# Nanobody substitutions at a binding site on serine acetyltransferase

An arginine on a surface loop is the most distinctive residue of this site, with a long aliphatic stem and a positively charged tip. It belongs to serine acetyltransferase from Pseudomonadota, an enzyme of cysteine biosynthesis. The binder is a 112-residue nanobody (VHH). All structures and outcomes here are computed predictions, with no experimental check.

Target sequence: MAFMFLRETIQTYRERDPAARSSLEVLLCYPGVHAVLWHKLSHALWQSGFILLGRFSSHIARWLTGIEIHPAARLGRRLVIDHGMGVVIGETAEIGDDCYLYHQVTLGVARTMGGKRHPTIGNNVIIGAGAKVLGPITVGDNARIGSNAVVVDPVPADTTVVGIPARPVDRKVPSRKPRFDPYGMPCDDSLDPLLRDLEGLRAELTEVEARIGRLAAAQTERETARRETSESDQQMSPSK

Starting nanobody: EVQLVESGGGLVQAGGSLRLSCVASGITVEESLLAWYRQPPGNERDWVATIWQDWTMYADSVKGRFTVSRDNAKNTLYLQMNSLEPEDTATYYCWDLIDKIWGQGTLVTVSS

Predicted starting complex, target first:
Amino acid sequence: MAFMFLRETIQTYRERDPAARSSLEVLLCYPGVHAVLWHKLSHALWQSGFILLGRFSSHIARWLTGIEIHPAARLGRRLVIDHGMGVVIGETAEIGDDCYLYHQVTLGVARTMGGKRHPTIGNNVIIGAGAKVLGPITVGDNARIGSNAVVVDPVPADTTVVGIPARPVDRKVPSRKPRFDPYGMPCDDSLDPLLRDLEGLRAELTEVEARIGRLAAAQTERETARRETSESDQQMSPSK
Amino acid sequence: EVQLVESGGGLVQAGGSLRLSCVASGITVEESLLAWYRQPPGNERDWVATIWQDWTMYADSVKGRFTVSRDNAKNTLYLQMNSLEPEDTATYYCWDLIDKIWGQGTLVTVSS
């Protein structure tokens, strides 16, 4: 039902954004809300065979919100697009329920191809600002994608990935509902964002320690990390 | 087959500029996710810059000094390096993140 979807969406933003003061403020001032609601129209047009009208409807929404969602994209319930500017969600993208996308996030292609070529995002996934999730890969439930990560390989459930290219950290993030923290208004005793940052840093440190542990055996060998690049020559590329 | 060939490295004084080139074959740089990495002597490879379509991103250590770009007609990726510092001394590699292919590298030495 359209009214129930609208109410659920507004309530989700109010619950997840401490700066939200009223339902009317969320309805009028939150471009993520506008984009998601408008997408229901664009998607309905697309699914009914009105392809050009669907595309045009989504173009208007992009102009109004700064958020580009292809009319064919499938969006789950309670999707939060925080700040929203520069978000791009491609034609074959699928997003589960309870996901949270920051600004400048791209769900795009890795290579030009027909058919399914955009990511499938599970439930309760958080995608940090500026992250690029590219190709027909699956991001499992409860995954966390670090800001500015470039994700080109599948992400298992309950896994945090960071960096370029994105790689898993060694410890799973505990399963918790995401919370909004106000930009520019840090919470005095909010431990959730700091805890996530600390868990991310600790996971990166563990990865660095593991790499150091391999240093005596692997880093002095030319073949461990760079073996396919330097050992095989550039002319040996066809040996696949 | 995919090949990436870097060139343009050399010796340069601190504060100088250098432009690296990475000529691709077997892929189209316009449609590719490409990056520059560098390996300082005795250290691991560090990410420098990434380009994908019109999107670019830089490591904090090079932001404002380095610019990544491409020439689609020549199928070539570039790294313009300005205000070079001795800490920028490294072997620079271009890398295809999707096909996971490295070039052979080009050495940049920045003297004080």

Numbering runs sequentially along each chain and follows no antibody scheme. On the target, strands supply Thr106, Gly108, Lys132 and Leu134 to the site. Loops supply Val109 through Thr112, including Arg111, along with Asn148, Val150, Val152, Asp153, Ile164 and Pro165.

Every substitution is in the nanobody. Each step starts from the best design so far, called the baseline, and is compared with it.

## 1. Leu33Ile and Ile98Val

Leu33 in CDR1 rests on the target's Val150, and Ile98 in CDR3 lies against its Ala110, Arg111 and Val152. With isoleucine at 33 and valine at 98, predicted binding is about the same, and neither is kept. The pose shifts, taking Ile33 to the target's Ala110 and Leu134, while Val98 retains only Arg111. Gains at one position may offset losses at the other.

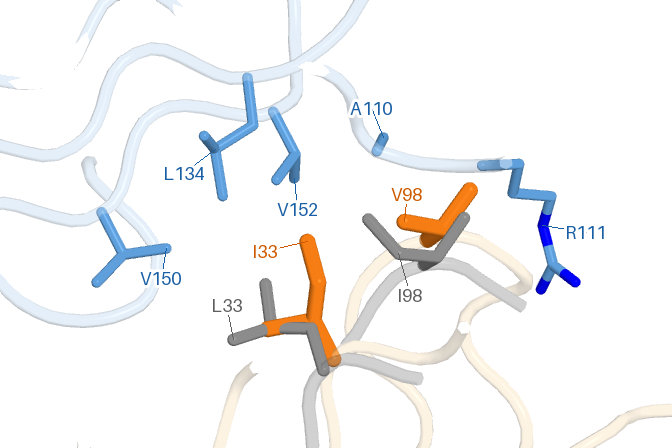
Leu33Ile and Ile98Val, with old side chains in gray, new ones in orange, and the target's Ala110, Arg111, Leu134, Val150 and Val152 in blue. Dashes in these pictures mark polar contacts in a single prediction; only those that persist from model to model count as bonds in the text.

## 2. Leu33Val and Thr50Ile

Leu33, on the target's Val150, becomes valine, and CDR2's Thr50, which grazes the target's Ile164, becomes isoleucine. The result is a better predicted binder and the new baseline.

In a shifted pose, Ile50 sits against Val150 and Ile164, while Val33 only brushes Leu134 and Val150. The binder's Glu31 also gains contact with the target's Thr112, and Met57 with Ile164. Replacing a hydroxyl with hydrocarbon plausibly suits this nonpolar patch, although neither substitution is tested alone.

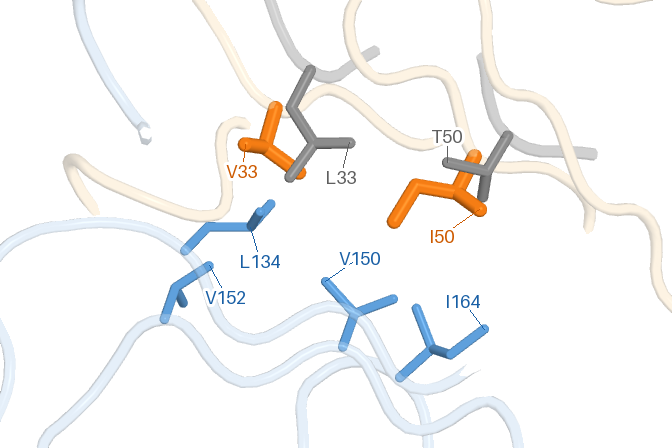
Leu33Val and Thr50Ile beside the target's Leu134, Val150, Val152 and Ile164.

## 3. Ile98Thr

Threonine replaces Ile98, which contacts the target's Ala110, Arg111 and Val152. Predicted binding is weaker, so isoleucine stays. Thr98 holds only Ala110. The binder's Leu97 trades Pro165 for Val152, and its Val33 gains Ala110 and Leu134. A shorter, polar side chain probably covers the hydrocarbon surface around position 98 less well.

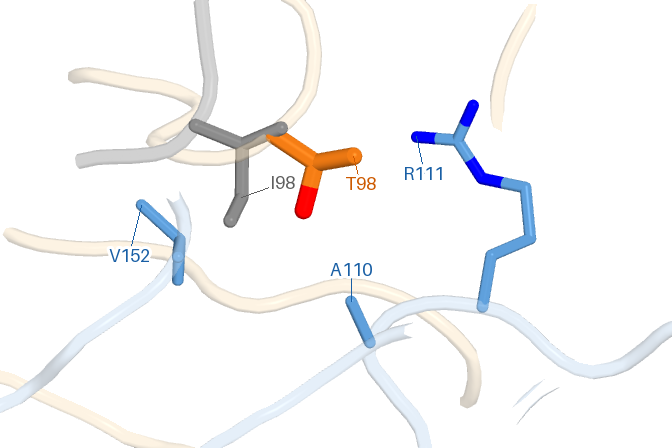
Ile98Thr with the target's Ala110, Arg111 and Val152.

## 4. Ile27Asp

Ile27 in CDR1, in faint contact with the target's Arg111, becomes aspartate. Predicted binding hardly changes, and the baseline stands. Asp27 forms a salt bridge with Arg111, while the binder's Glu31 leaves Thr112. The new charge pair may only just repay that loss and the cost of shedding water.

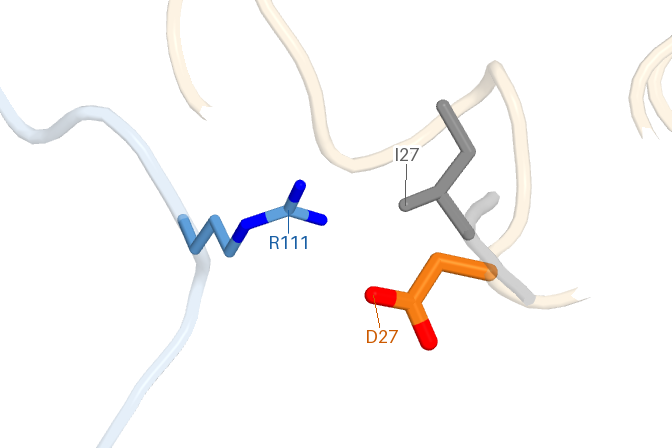
Ile27Asp next to the target's Arg111.

## 5. Val33Arg

Arginine takes the place of Val33, which lightly touches the target's Leu134 and Val150. This variant is a far poorer predicted binder and is dropped. It cannot be placed reliably on the target, so its contacts are unknown. A long, charged side chain probably fits badly between these nonpolar residues.

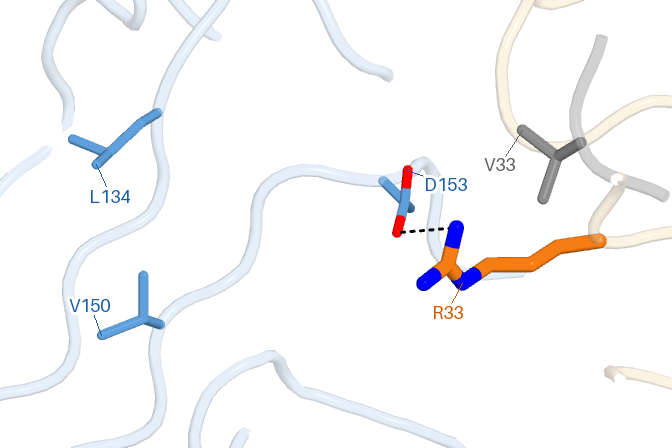
Val33Arg with the target's Leu134, Val150 and Asp153.

## 6. Glu31Asn and Trp55Leu

Glu31 in CDR1 lies against the target's Thr112, and Trp55 in CDR2 spans its Lys132 and Val150. Changing them to asparagine and leucine makes predicted binding much weaker, and neither change is carried forward.

Asn31 contacts Arg111 and Thr112, hydrogen bonding to the latter's backbone and side chain. Leu55 keeps Lys132 but loses Val150, and the binder's Leu97 moves from Pro165 to Val152. Since position 31 gains contacts, removal of the broad tryptophan ring is the likelier cause, though the paired change cannot establish that.

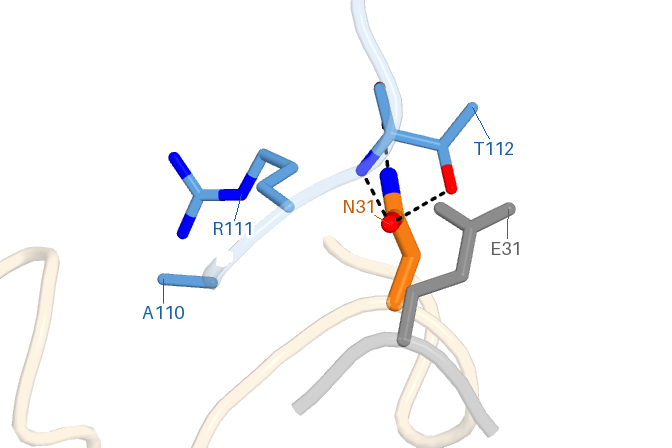
Glu31Asn beside the target's Ala110, Arg111 and Thr112.

## 7. Ile98Leu

Ile98, against the target's Ala110, Arg111 and Val152, is exchanged for its isomer leucine. Predicted binding is stronger, and Leu98 joins the baseline. It touches the same residues, and the binder's Glu31 loses its packing against Thr112, so the contacts alone do not explain the gain. Branching one carbon farther from the backbone may give a more comfortable fit.

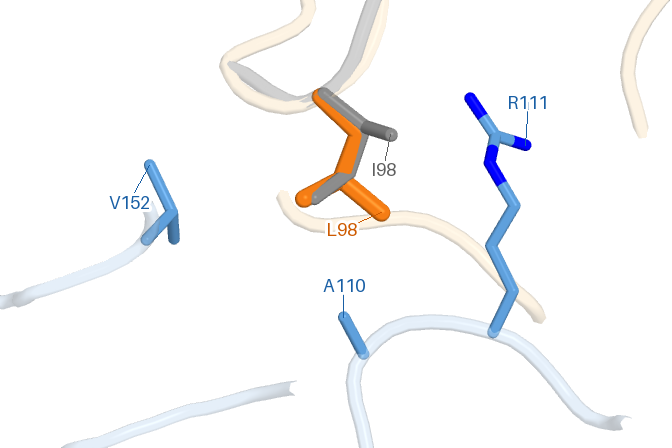
Ile98Leu with the target's Ala110, Arg111 and Val152, the old binder overlaid on the new pose.

## 8. Leu97His and Leu98Val

In CDR3, Leu97 rests on the target's Val152 and Pro165, and Leu98 on its Ala110, Arg111 and Val152. Substituting histidine and valine gives a much poorer predicted binder, so both leucines remain.

His97 keeps its predecessor's partners, Val98 loses Val152, and the binder's Glu31 regains Thr112. The shorter reach of valine, the polarity of histidine on a nonpolar surface, or both could be responsible.

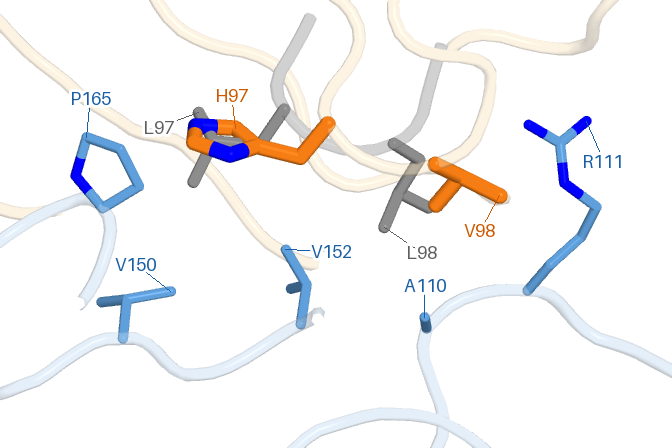
Leu97His and Leu98Val among the target's Ala110, Arg111, Val150, Val152 and Pro165.

## 9. Trp52Thr

Trp52 in CDR2 covers the target's Thr106, Lys132 and Leu134 and hydrogen bonds to the backbone of its Val109. With threonine there, predicted binding is far weaker, and the baseline is retained. Thr52 makes no consistent contact with the target, the pose moves, and the binder's Leu97 comes off Pro165. The large ring appears to anchor the nanobody on strands that threonine cannot reach.

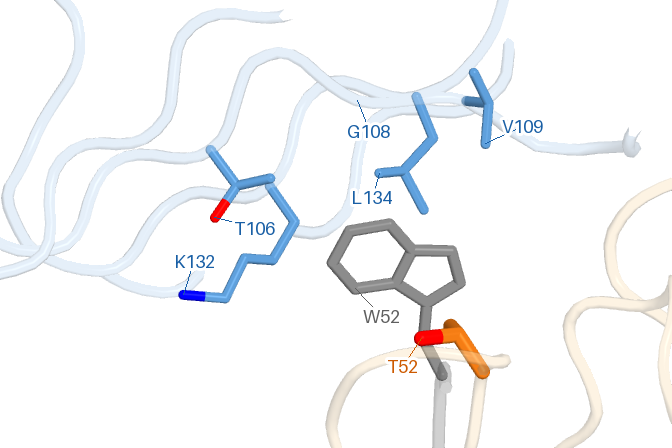
Trp52Thr with the target's Thr106, Gly108, Val109, Lys132 and Leu134.

## 10. Glu31Ala

Glu31, which now only skims the target's Ala110, Arg111 and Thr112, becomes alanine. The variant is about as good a predicted binder as the baseline and is not adopted. In a shifted pose, Ala31 grazes Ala110 and Arg111, and the binder's Trp52 loses Lys132. The glutamate side chain seems to contribute little here.

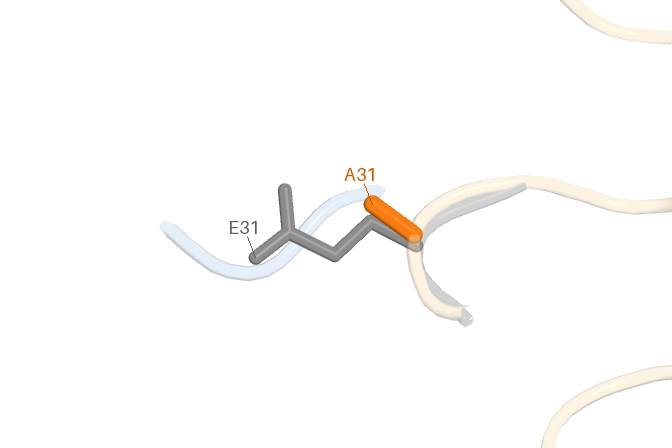
Glu31Ala, with the old binder overlaid on the new pose and no target residue near enough to draw.

## 11. Glu31Asp

Aspartate replaces the same Glu31, at the fringe of the target's Ala110, Arg111 and Thr112. This makes a better predicted binder, which becomes the baseline.

Asp31 settles against Arg111 and Thr112. Its backbone hydrogen bonds to Arg111, and the residue also bonds to both the backbone and side chain of Thr112. Elsewhere, the binder's Ile50 loses Ile164 and its Trp52 loses Lys132. The charge is unchanged, so the shorter side chain probably positions its polar end better for this loop. The similarly sized asparagine bonds to Thr112 in the same way in step 6.

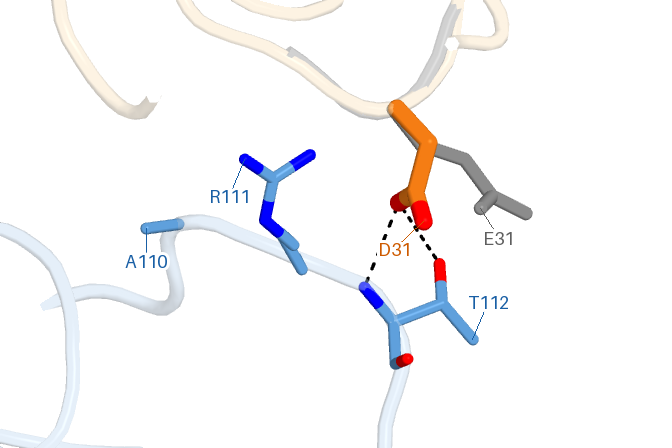
Glu31Asp with the target's Ala110, Arg111 and Thr112, the old binder overlaid on the new pose.

## 12. Leu98Pro

Proline is substituted for Leu98, which sits against the target's Ala110, Arg111 and Val152. Predicted binding weakens sharply, and leucine is kept. Pro98 makes only glancing contact with those residues. The binder's Asp96 gains a salt bridge to Arg111 and its Val33 meets Ala110 and Leu134, without making up the difference. Proline likely fills too little space and may distort CDR3.

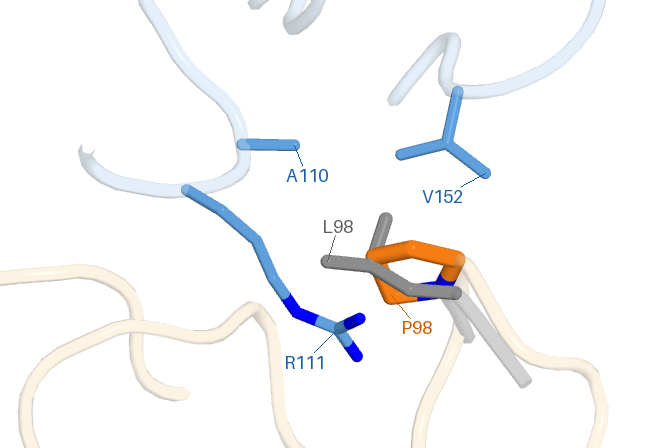
Leu98Pro beside the target's Ala110, Arg111 and Val152.

## 13. Ser32Val

Ser32 in CDR1, just within reach of the target's Arg111, becomes valine. The design is a poorer predicted binder and is set aside. Val32 touches Arg111 just as lightly, but neighboring Asp31 loses its packing against Arg111 and Thr112 and its bond to the Thr112 backbone. The binder's Ile50 does regain Ile164. The cost seems indirect, with a branched residue disturbing how CDR1 presents Asp31.

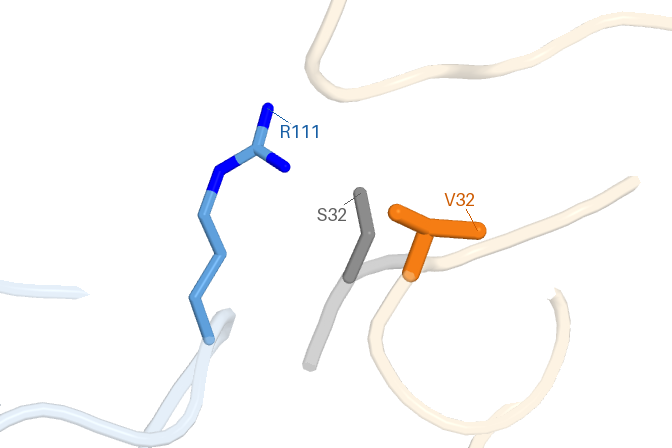
Ser32Val near the target's Arg111.

## 14. Leu98Tyr

Leu98, in contact with the target's Ala110, Arg111 and Val152, is changed to tyrosine. Much weaker predicted binding follows, leaving the baseline in place. Tyr98 retains only Ala110, although the binder's Val33 gains Ala110 and Leu134 and its Trp52 regains Lys132. The long, rigid ring probably cannot lie where leucine does.

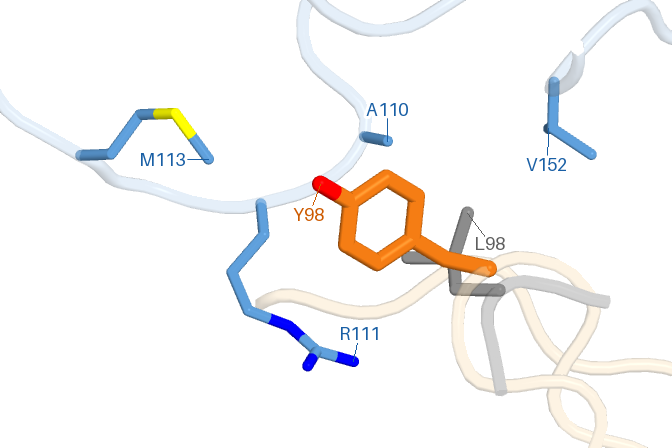
Leu98Tyr with the target's Ala110, Arg111, Met113 and Val152.

## 15. Leu98Asp

This step puts aspartate where Leu98 meets the target's Ala110, Arg111 and Val152. The variant is a far poorer predicted binder and is discarded. No dependable pose emerges. Despite the nearby positive charge of Arg111, this position appears to call for nonpolar packing, and burying a carboxylate would be costly.

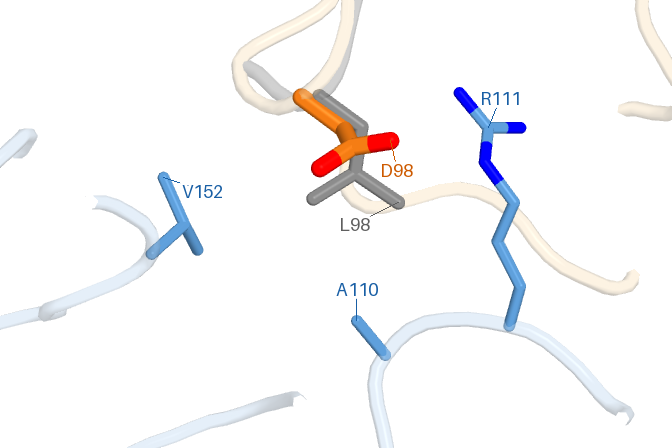
Leu98Asp overlaid on the earlier design's pose, with the target's Ala110, Arg111 and Val152.

## 16. Ser32Ala and Val33Tyr

Ser32 brushes the target's Arg111, and Val33 loosely borders its Leu134, Val150 and Val152. With alanine and tyrosine in their places, predicted binding is much weaker, and both are rejected. The modelled placement is too uncertain to assign contacts. Crowding by tyrosine would agree with the arginine result in step 5, but losing the serine may also matter.

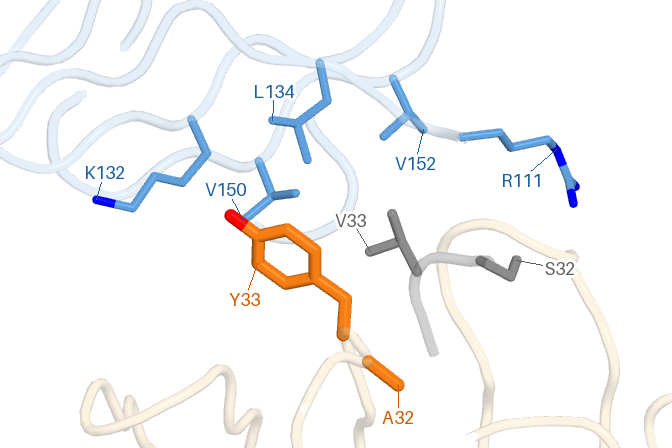
Ser32Ala and Val33Tyr with the target's Arg111, Lys132, Leu134, Val150 and Val152.

## 17. Trp52Tyr

Tyrosine replaces Trp52, which lies on the target's Thr106 and Leu134 and hydrogen bonds to its Val109 backbone. Predicted binding is weaker, so tryptophan stays. Tyr52 preserves the hydrogen bond and the Leu134 contact but loses Thr106. The penalty is milder than with threonine, suggesting that a smaller aromatic ring does part of tryptophan's job.

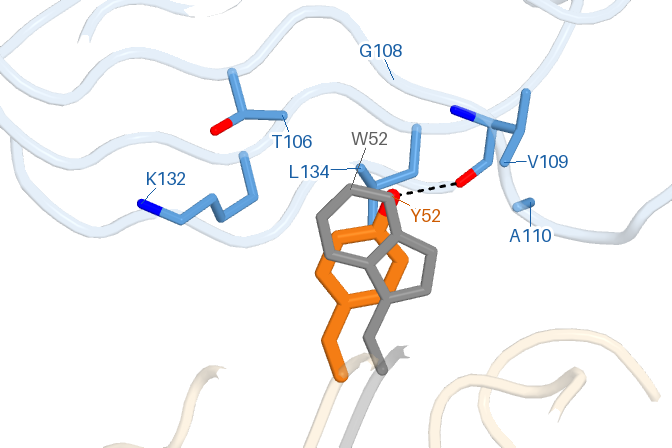
Trp52Tyr with the target's Thr106, Gly108, Val109, Ala110, Lys132 and Leu134.

## The final design

The best design is the baseline from step 11, carrying Glu31Asp, Leu33Val, Thr50Ile and Ile98Leu. It is a far better predicted binder than the starting nanobody, and its interface is modelled with confidence.

Final sequence: EVQLVESGGGLVQAGGSLRLSCVASGITVEDSVLAWYRQPPGNERDWVAIIWQDWTMYADSVKGRFTVSRDNAKNTLYLQMNSLEPEDTATYYCWDLLDKIWGQGTLVTVSS

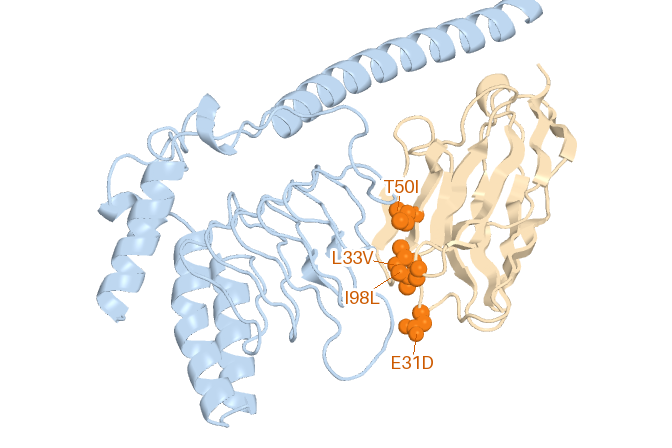
The whole final complex, with the target in pale blue, the binder in pale orange and side chains that differ from the start as orange spheres.

## What this target wants from a binder

The predictions favor closely fitted nonpolar side chains, supported by polar contacts. Binder position 52 does best with tryptophan, which covers the target's Thr106 and Leu134 and bonds to its Val109 backbone. Position 98 does best with leucine against Ala110, Arg111 and Val152. Valine at 33 and isoleucine at 50, beside the target's Val150, are favored as a pair. The binder's Trp55, on Lys132 and Val150, and Leu97, on Pro165, look worth keeping, though each is changed only alongside another residue.

For the target's loop at Arg111 and Thr112, the preferred partner is aspartate at 31, with serine retained at 32. The binder's Asp99 and Lys100 form salt bridges to Arg111 and Asp153, respectively. Its framework residue Tyr37 bonds to the Ile164 backbone, Trp47 rests on Ile164, and Met57 spans Asn148 and Ile164. No step tests these salt bridges or these residues around Ile164.

The predictions argue against smaller side chains at 52, large or charged ones at 33, valine at 32, and threonine, aspartate, proline or tyrosine at 98. An extra salt bridge to the target's Arg111 is not enough for stronger predicted binding, and matching each side chain's size and shape to its position appears to matter more.